# A minibinder on the hydrophobic face of ribonuclease H

A tryptophan in a loop of ribonuclease H from Neognathae is the landmark of this site, a largely hydrophobic surface of helices and loops. An 86-residue minibinder meets it with two helices and their adjoining loops. Structures and binding effects alike come from a prediction model, so they are plausible guesses rather than measurements.

Target sequence: MIQELESQGAVSKTHSPFNSPIMPVRKSDGEWRLTVDYRGLNEVTPSLSAAVPDMLELQCELESKAERWYATIDIANVFFSIPLAAECRPQFAFTWRAVQYTWKRLPQGWKYSPIICHGLIQAALEKGEALEHLQYINDIIVWGNTAMEMFEKGEKIIQILLEAGFAIKKSKVKVPGGKMARWMESDSH

Starting binder: LFSEEIIFLLHILFNLFEAKSEAFASLLNLALDNIIDQLKDEYKEEVEEKIASGSSDSEEIKKEYEEFLKEYKKIKKEMKERKKKQ

Predicted starting complex, target first:
């Protein structure tokens, strides 16, 4: 876990007067994710609730499209694409097995990390003139009354993201009244 | 409670980058510019709410907000200069 993050250039060893506790989280697939408990920092800063759409509002939008073709696009590793400036790193330090580390990339567990990720992807989609879509952080949803309409929107978004240097983790398609099916899976930058 | 932490957050957002490419840096600067403006607007609303609720330290809260605005304006000017160079 920590060795993989270090080899990816996401963390490095450090000596910092600050330290936050770790909170390893087991995902539903049995994999572990390292999350740092930044509640002290997170609680004293504004929430910026309007920066990312509310999940409940997004779910209502999806339910209104349940009888349409829709696709979801999941962007790979955006957090690790955003470097953290050296002067900011000491504040995000944490300890794992008696060794202190800090983030070289956007920290996992900081409440502003998903906000920055969402804003970066949004800026890329706007610059590339993406067609009609919904976005929640690194998840993008497109839809259409026909498969062709939905695929046109999805292919435009994928093109924009690849040209901007993002990688696509996976994409799935749902037919009206049907089940999700794999459309595309890629892990590139 | 927010003044020092919000100014710290503002500086983190401004100094976040070591750009990996000019195109990527341009996108990230746009995103952070928008986030910094949202932070200012949210802080302003929190300040106005505390003053309206009759907080006993309203004058101190106003002073802290004015110090934040000085840093905000300085950073917005520096971000504008960054855009000229890119």
């Amino acid at each position: 876990m920590i060795q993989e993050l270090e080899s990816q250039g996401a963390v490095s060893k450090t000596h910092s007067p600050f330290n936050s506790p770790i909170m390893p989280v087991r995902k539903s697939d049995g994999e572990w994710r390292l999350t740092v408990d930044y509640r002290g920092l997170n609680e004293v800063t504004p929430s910026l609730s309007a920066a990312v759409p509310d999940m409940l509002e997004l779910q209502c939008e999806l339910e209104s499209k349940a009888e349409r073709w829709y696709a979801t696009i999941d962007i790979a590793n955006v957090f690790f694409s955003i470097p953290l400036a050296a002067e900011c790193r000491p504040q995000f330090a944490f300890t794992w097995r008696a060794v202190q580390y800090t983030w070289k990339r956007l920290p996992q567990g900081w409440k502003y990390s998903p906000i920055i990720c969402h804003g970066l992807i949004q800026a890329a989609l706007e610059k590339g003139e993406a067609l009609e879509h919904l976005q929640y952080i690194n998840d993008i949803i497109v839809w259409g009354n026909t498969a062709m309409e939905m695929f046109e929107k999805g292919e435009k978004i994928i093109q924009i993201l690849l040209e901007a240097g993002f990688a696509i983790k996976k994409s799935k398609v749902k037919v009206p009244g049907g089940k999700m099916a794999r459309w595309m899976e890629s892990d590139s930058h | 409670l927010f003044s020092e932490e919000i100014i710290f957050l503002l500086h983190i957002l401004f100094n976040l980058f070591e750009a990996k490419s000019e195109a990527f840096a341009s996108l990230l600067n746009l995103a952070l510019d928008n986030i910094i403006d949202q932070l200012k607007d949210e802080y302003k609303e929190e300040v106005e709410e505390k003053i309206a609720s009759g907080s006993s330290d309203s004058e101190e809260i106003k002073k802290e907000y004015e110090e934040f605005l000085k840093e905000y304006k300085k950073i917005k000017k520096e971000m504008k200069e960054r855009k000229k160079k890119q």

Binder helix 1 lies against that tryptophan, Trp110, and the target's Cys88 and Phe92. Helix 2 follows the target helix spanning Ile115 to Lys127 and reaches the loop around Leu48. Each step makes one or more swaps in the running best, initially the starting binder.

## The Trp110 patch and helix 2

Step 1 is p.Ile12Phe + p.Glu42Asp, and computed binding goes up. In helix 1, Phe12 keeps the isoleucine's contacts with target Cys88, Phe92 and Trp110 and adds Gln91, placing a ring among aromatic neighbours. In helix 2, Glu42 rested on target Leu48, whereas the shorter Asp42 hydrogen-bonds to the backbone and side chain of Ser49. Either swap could account for the gain, and both are carried forward.

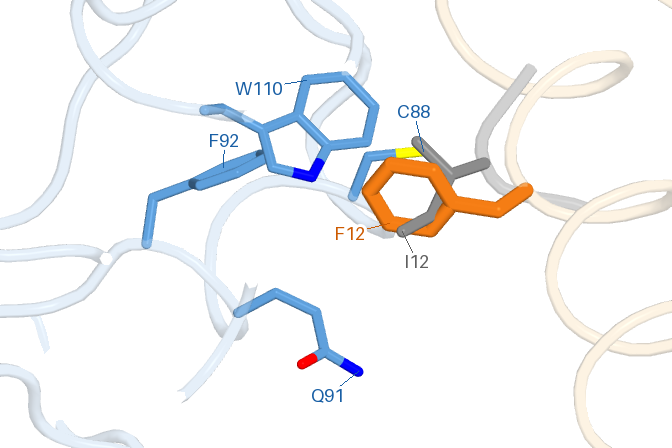
The p.Ile12Phe swap, old side chain gray and new orange, with target Cys88, Gln91, Phe92 and Trp110 in blue. Here and below, any dashes link polar atoms that lie close in one sampled model; only those that persist from model to model count as bonds in the text.

Step 2, p.Glu5Asn + p.Phe24Met + p.Leu30Asp, also raises computed binding. Position 5, in the binder's opening loop, lets go of target Pro46. In helix 2, Met24 keeps target Leu120 but gives up Ser81, and Asp30 only grazes Ala123, as the leucine did. Binder Leu27 gains Leu120, but the contacts offer no clear explanation. All three swaps stay.

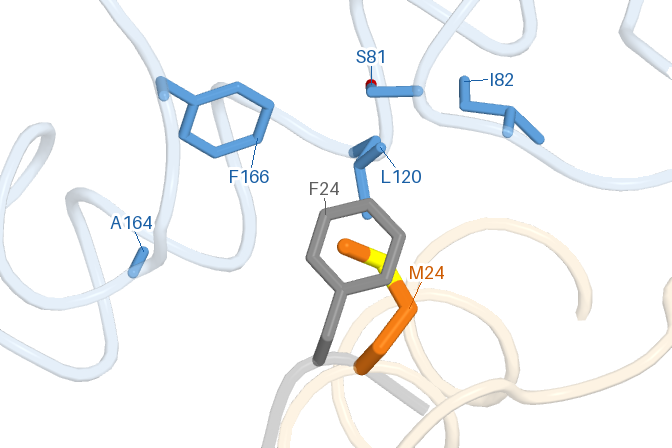
The p.Phe24Met swap beside target Ser81, Ile82, Leu120, Ala164 and Phe166.

With step 3, p.Met24Trp + p.Leu28Ile + p.Leu39Phe, computed binding falls sharply. Trp24 sits on target Ser81 instead of Leu120, and Ile28 only brushes Leu120, which the leucine lay against. Position 39 still meets target Leu48. A bulky ring and a β-branched side chain may fit poorly around Leu120, though no swap is isolated. The running best stands.

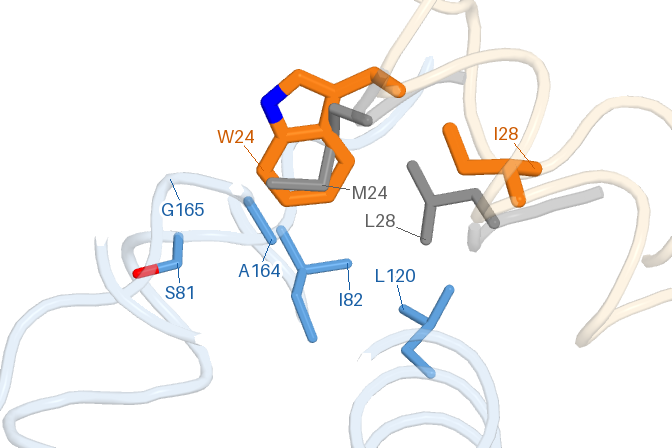
The p.Met24Trp + p.Leu28Ile swaps with target Ser81, Ile82, Leu120, Ala164 and Gly165.

## The connecting loop and helix 1

Step 4 makes p.Phe17Gly, and computed binding goes up. Phe17, in the loop between the binder's helices, touched target Ile82, Leu84, Leu106 and Ile116, while glycine holds no lasting contact. Binder Leu16 also loses its backbone hydrogen bond to target Ala85. In exchange, binder Asn5 bonds to the backbone of target Val44, and both it and Ile6 meet Pro46. Perhaps a smaller, more flexible loop residue lets the binder settle better overall. Gly17 is kept.

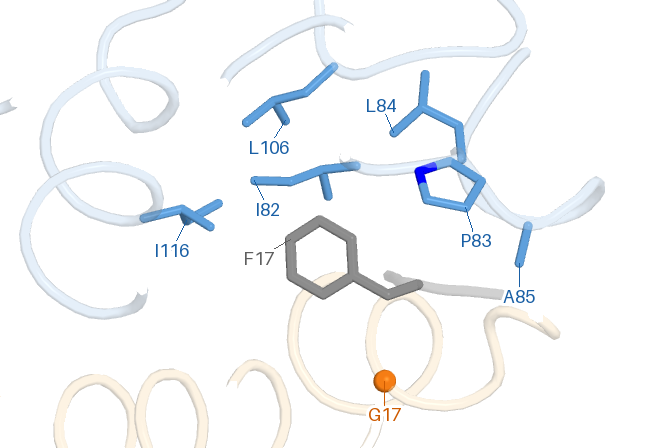
The p.Phe17Gly swap among target Ile82, Pro83, Leu84, Ala85, Leu106 and Ile116.

Step 5, p.Phe12Asn, sends computed binding far down. Where the ring lay against target Cys88, Phe92 and Trp110, asparagine merely skims Ala85 and Cys88, and the binder shifts on the target. A small polar amide is presumably a poor cover for this aromatic patch. Phe12 remains.

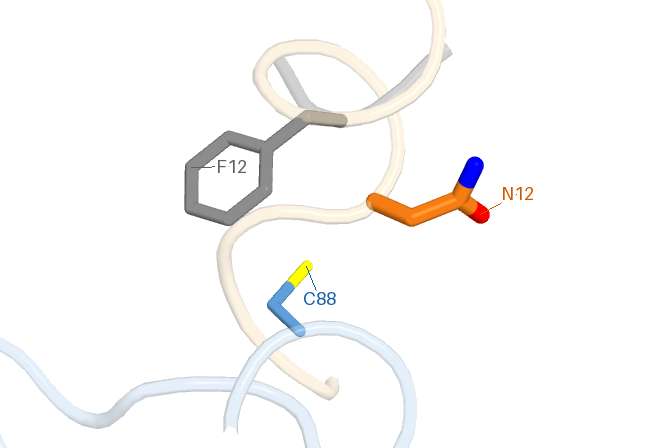
The p.Phe12Asn swap near target Cys88, with the old binder laid onto the new pose.

Step 6 combines p.Asn5Gln + p.Phe12Leu + p.Asp42Glu, and computed binding drops steeply. Leu12 reaches the same target residues as the ring did. Gln5 touches target Val44 without the hydrogen bond, and Glu42 trades bonding to Ser49 for contact with Pro46 and Leu48. An extra methylene may misplace each polar group, or leucine may fill the patch less well; this step cannot separate them. None is kept.

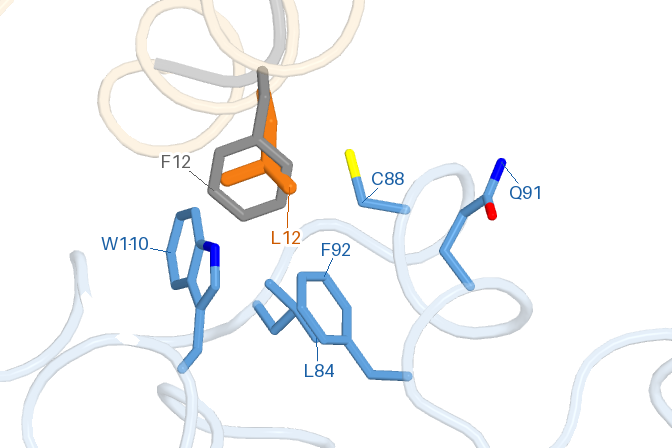
The p.Phe12Leu swap against target Leu84, Cys88, Gln91, Phe92 and Trp110.

## Along helix 2

In step 7, p.Gln38Val + p.Asp42Val, computed binding goes down a long way. Position 38 moves from target Leu48 to Ala51, and Val42 leans on Leu48, its side chain unable to hydrogen-bond to Ser49. Losing that polar anchor is a likely cause, although valine is also a poor helix former at either position. Both swaps are dropped.

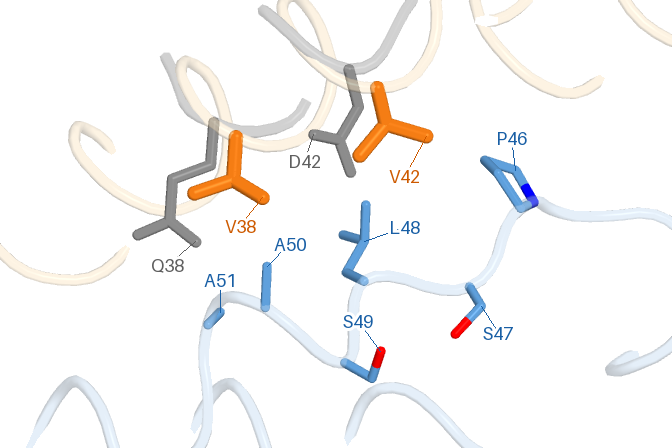
The p.Gln38Val + p.Asp42Val swaps along the target loop from Pro46 to Ala51.

Step 8 is p.Leu27Tyr + p.Ala31Gly, and computed binding plunges. Leu27 lay across target Ala123, Ala124 and Lys127, and Ala31 sat against Gly119. The variant cannot be placed reliably, so its contacts are unknown. Tyrosine might crowd the closely apposed helices, and glycine might loosen the binder's own. The running best is unchanged.

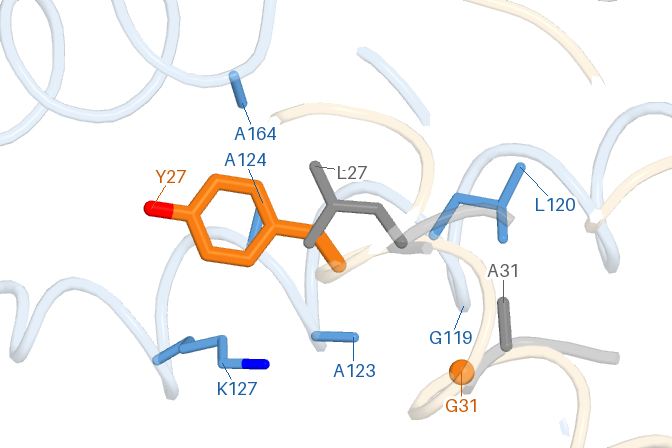
The p.Leu27Tyr + p.Ala31Gly swaps opposite target Gly119, Leu120, Ala123, Ala124, Lys127 and Ala164.

## The binder's loops and the Ile82 edge

Step 9, p.Asn5Tyr, leaves computed binding about level. Tyrosine gives up the backbone hydrogen bond to target Val44, spreads over Leu41, Val44, Thr45 and Pro46, and bonds to Gln91. Meanwhile binder Leu9 loses target Thr45 and binder Leu28 loses Ile82, so gains and losses may cancel. Asn5 stays.

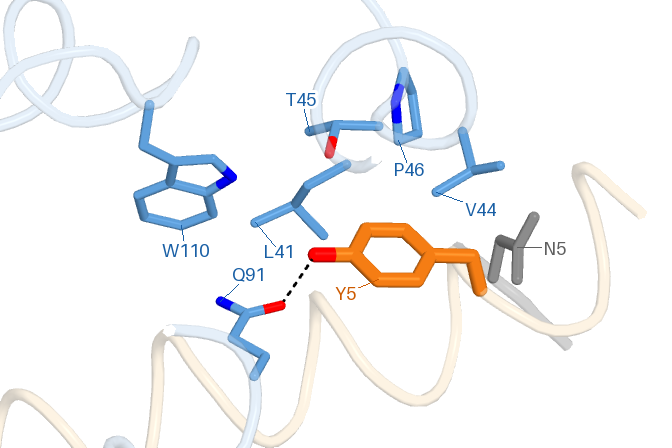
The p.Asn5Tyr swap with target Leu41, Val44, Thr45, Pro46, Gln91 and Trp110.

Step 10 brings p.Ala19Pro, and computed binding rises. Both residues touch target Pro83 from the connecting loop, and binder Asn15 loses target Glu87, so the contacts do not explain the gain. Proline restricts the backbone and may hold the loop in a suitable shape. It joins the running best.

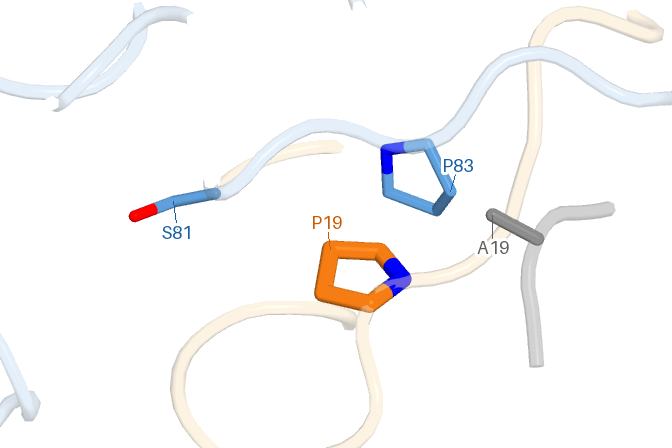
The p.Ala19Pro swap by target Ser81 and Pro83, with the old binder laid onto the new pose.

After step 11, p.Leu28Val, computed binding is far lower. Leu28 reached from helix 2 to target Ile82, whereas the valine variant has no dependable placement. Valine is shorter and β-branched, and the isoleucine of step 3 shares that branching, which suggests that leucine's shape matters here. Leu28 is retained.

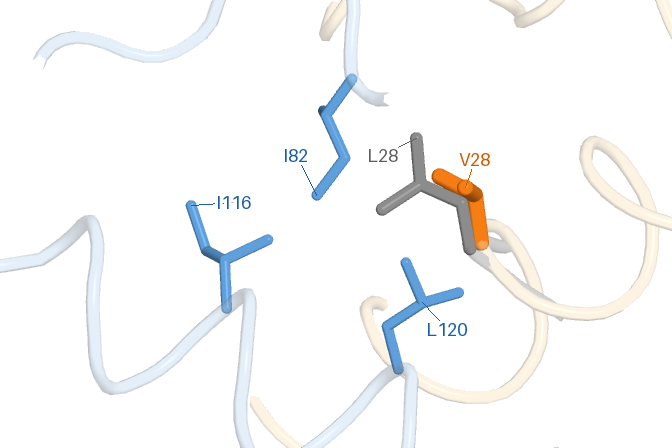
The p.Leu28Val swap facing target Ile82, Ile116 and Leu120.

Step 12 is p.Asn5Gly, and computed binding goes down heavily. By now Asn5 only grazes target Val44 and Pro46, and glycine similarly grazes Val44 and Thr45, so contacts say little. Since tyrosine was tolerated, glycine may simply leave the opening loop too mobile. The swap is discarded.

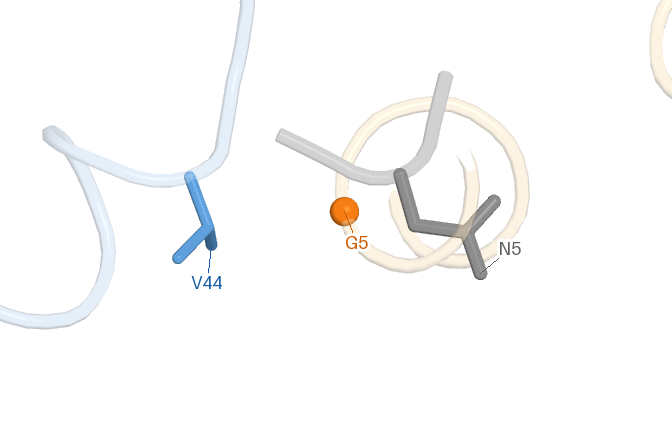
The p.Asn5Gly swap next to target Val44.

Step 13, p.Leu1Met + p.Glu45Lys, hardly moves computed binding. The binder's first residue switches from target Phe18 to Pro46, and its position 45, in helix 2, has no stable partner with either charge. Both positions seem tolerant, but neither swap is adopted.

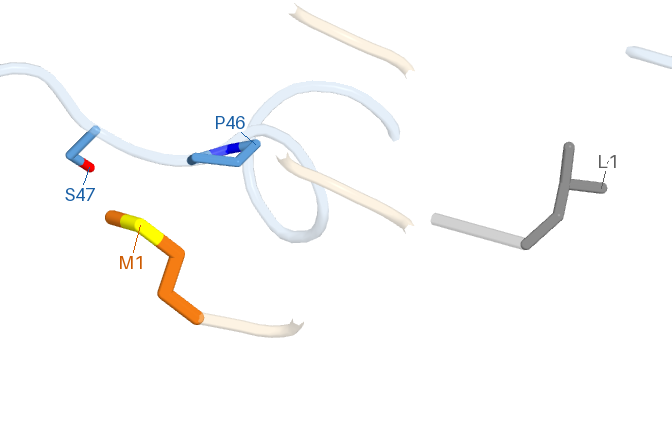
The p.Leu1Met swap near target Pro46 and Ser47, with the old binder laid onto the new pose.

## The target's Leu48 loop

Step 14 makes p.Gln38Tyr, and computed binding falls steeply. Glutamine lay on target Leu48, while tyrosine goes to Ala50 and Ala51. One helical turn away, binder Asp42 loses its hydrogen bonding to target Ser49, so the ring probably costs its neighbour that anchor. Gln38 stays.

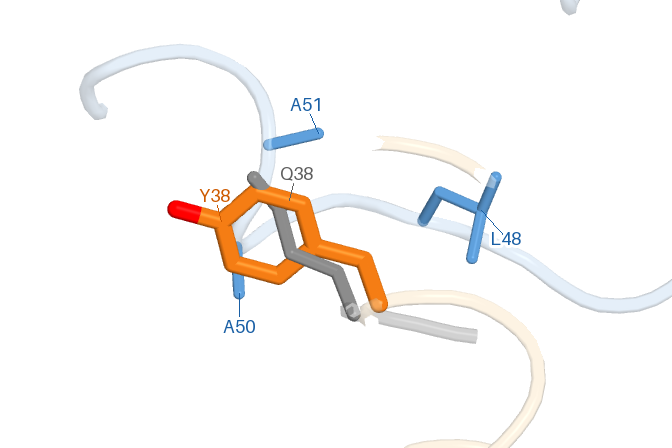
The p.Gln38Tyr swap beside target Leu48, Ala50 and Ala51.

Step 15 makes p.Gln38Lys, and computed binding holds roughly steady. Lysine rests on target Leu48 just as glutamine does. A long, flexible side chain seems to suit this spot, whereas valine and tyrosine both left Leu48. The running best keeps glutamine.

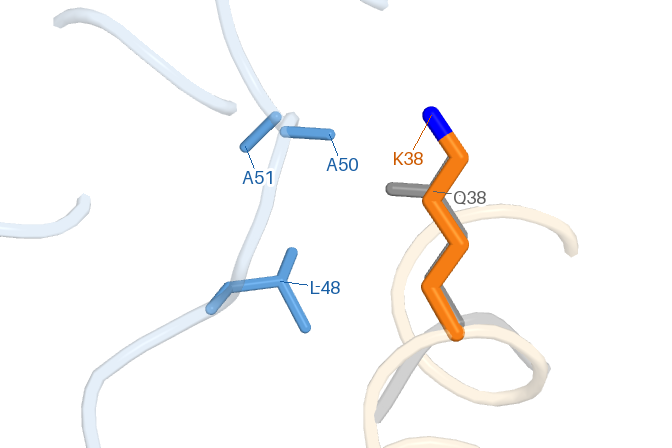
The p.Gln38Lys swap beside target Leu48, Ala50 and Ala51.

## The whole interface

The overall best is the design from step 10, carrying p.Glu5Asn + p.Ile12Phe + p.Phe17Gly + p.Ala19Pro + p.Phe24Met + p.Leu30Asp + p.Glu42Asp. Its computed binding is far above that of the start, and its interface is confidently predicted.

Final binder: LFSENIIFLLHFLFNLGEPKSEAMASLLNDALDNIIDQLKDDYKEEVEEKIASGSSDSEEIKKEYEEFLKEYKKIKKEMKERKKKQ

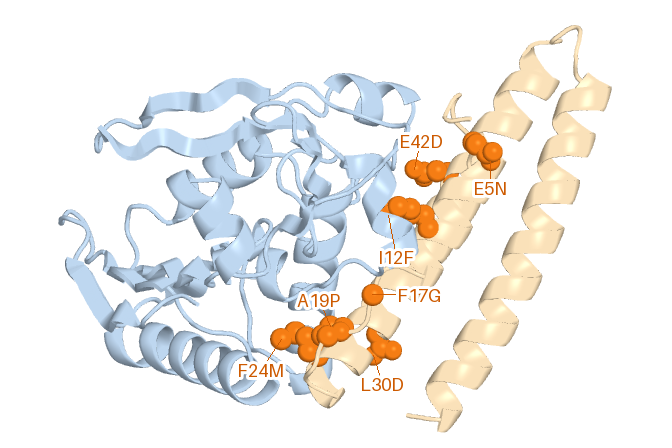
The final complex, target pale blue and binder pale orange, with side chains that differ from the start as orange spheres.

The predictions favor a hydrophobic face with a polar anchor at its edge. On helix 1, that means phenylalanine at 12 against target Cys88, Phe92 and Trp110. On helix 2, the favored set is Met24, Leu27, Ala31 and Ile35 along the target helix, with Leu28 on target Ile82; of these, only position 28 was changed alone. The anchor appears to be the short carboxylate of Asp42 on target Ser49, beside a flexible glutamine or lysine at 38. In the connecting loop, the predictions prefer glycine at 17 and proline at 19.

They disfavor asparagine at binder position 12, valine at 28, tyrosine at 38 and glycine at 5, where asparagine or tyrosine will do. Less certainly, since these swaps came in groups, they argue against bulky rings at 24 and 27, glycine at 31, and a longer or nonpolar side chain at 42.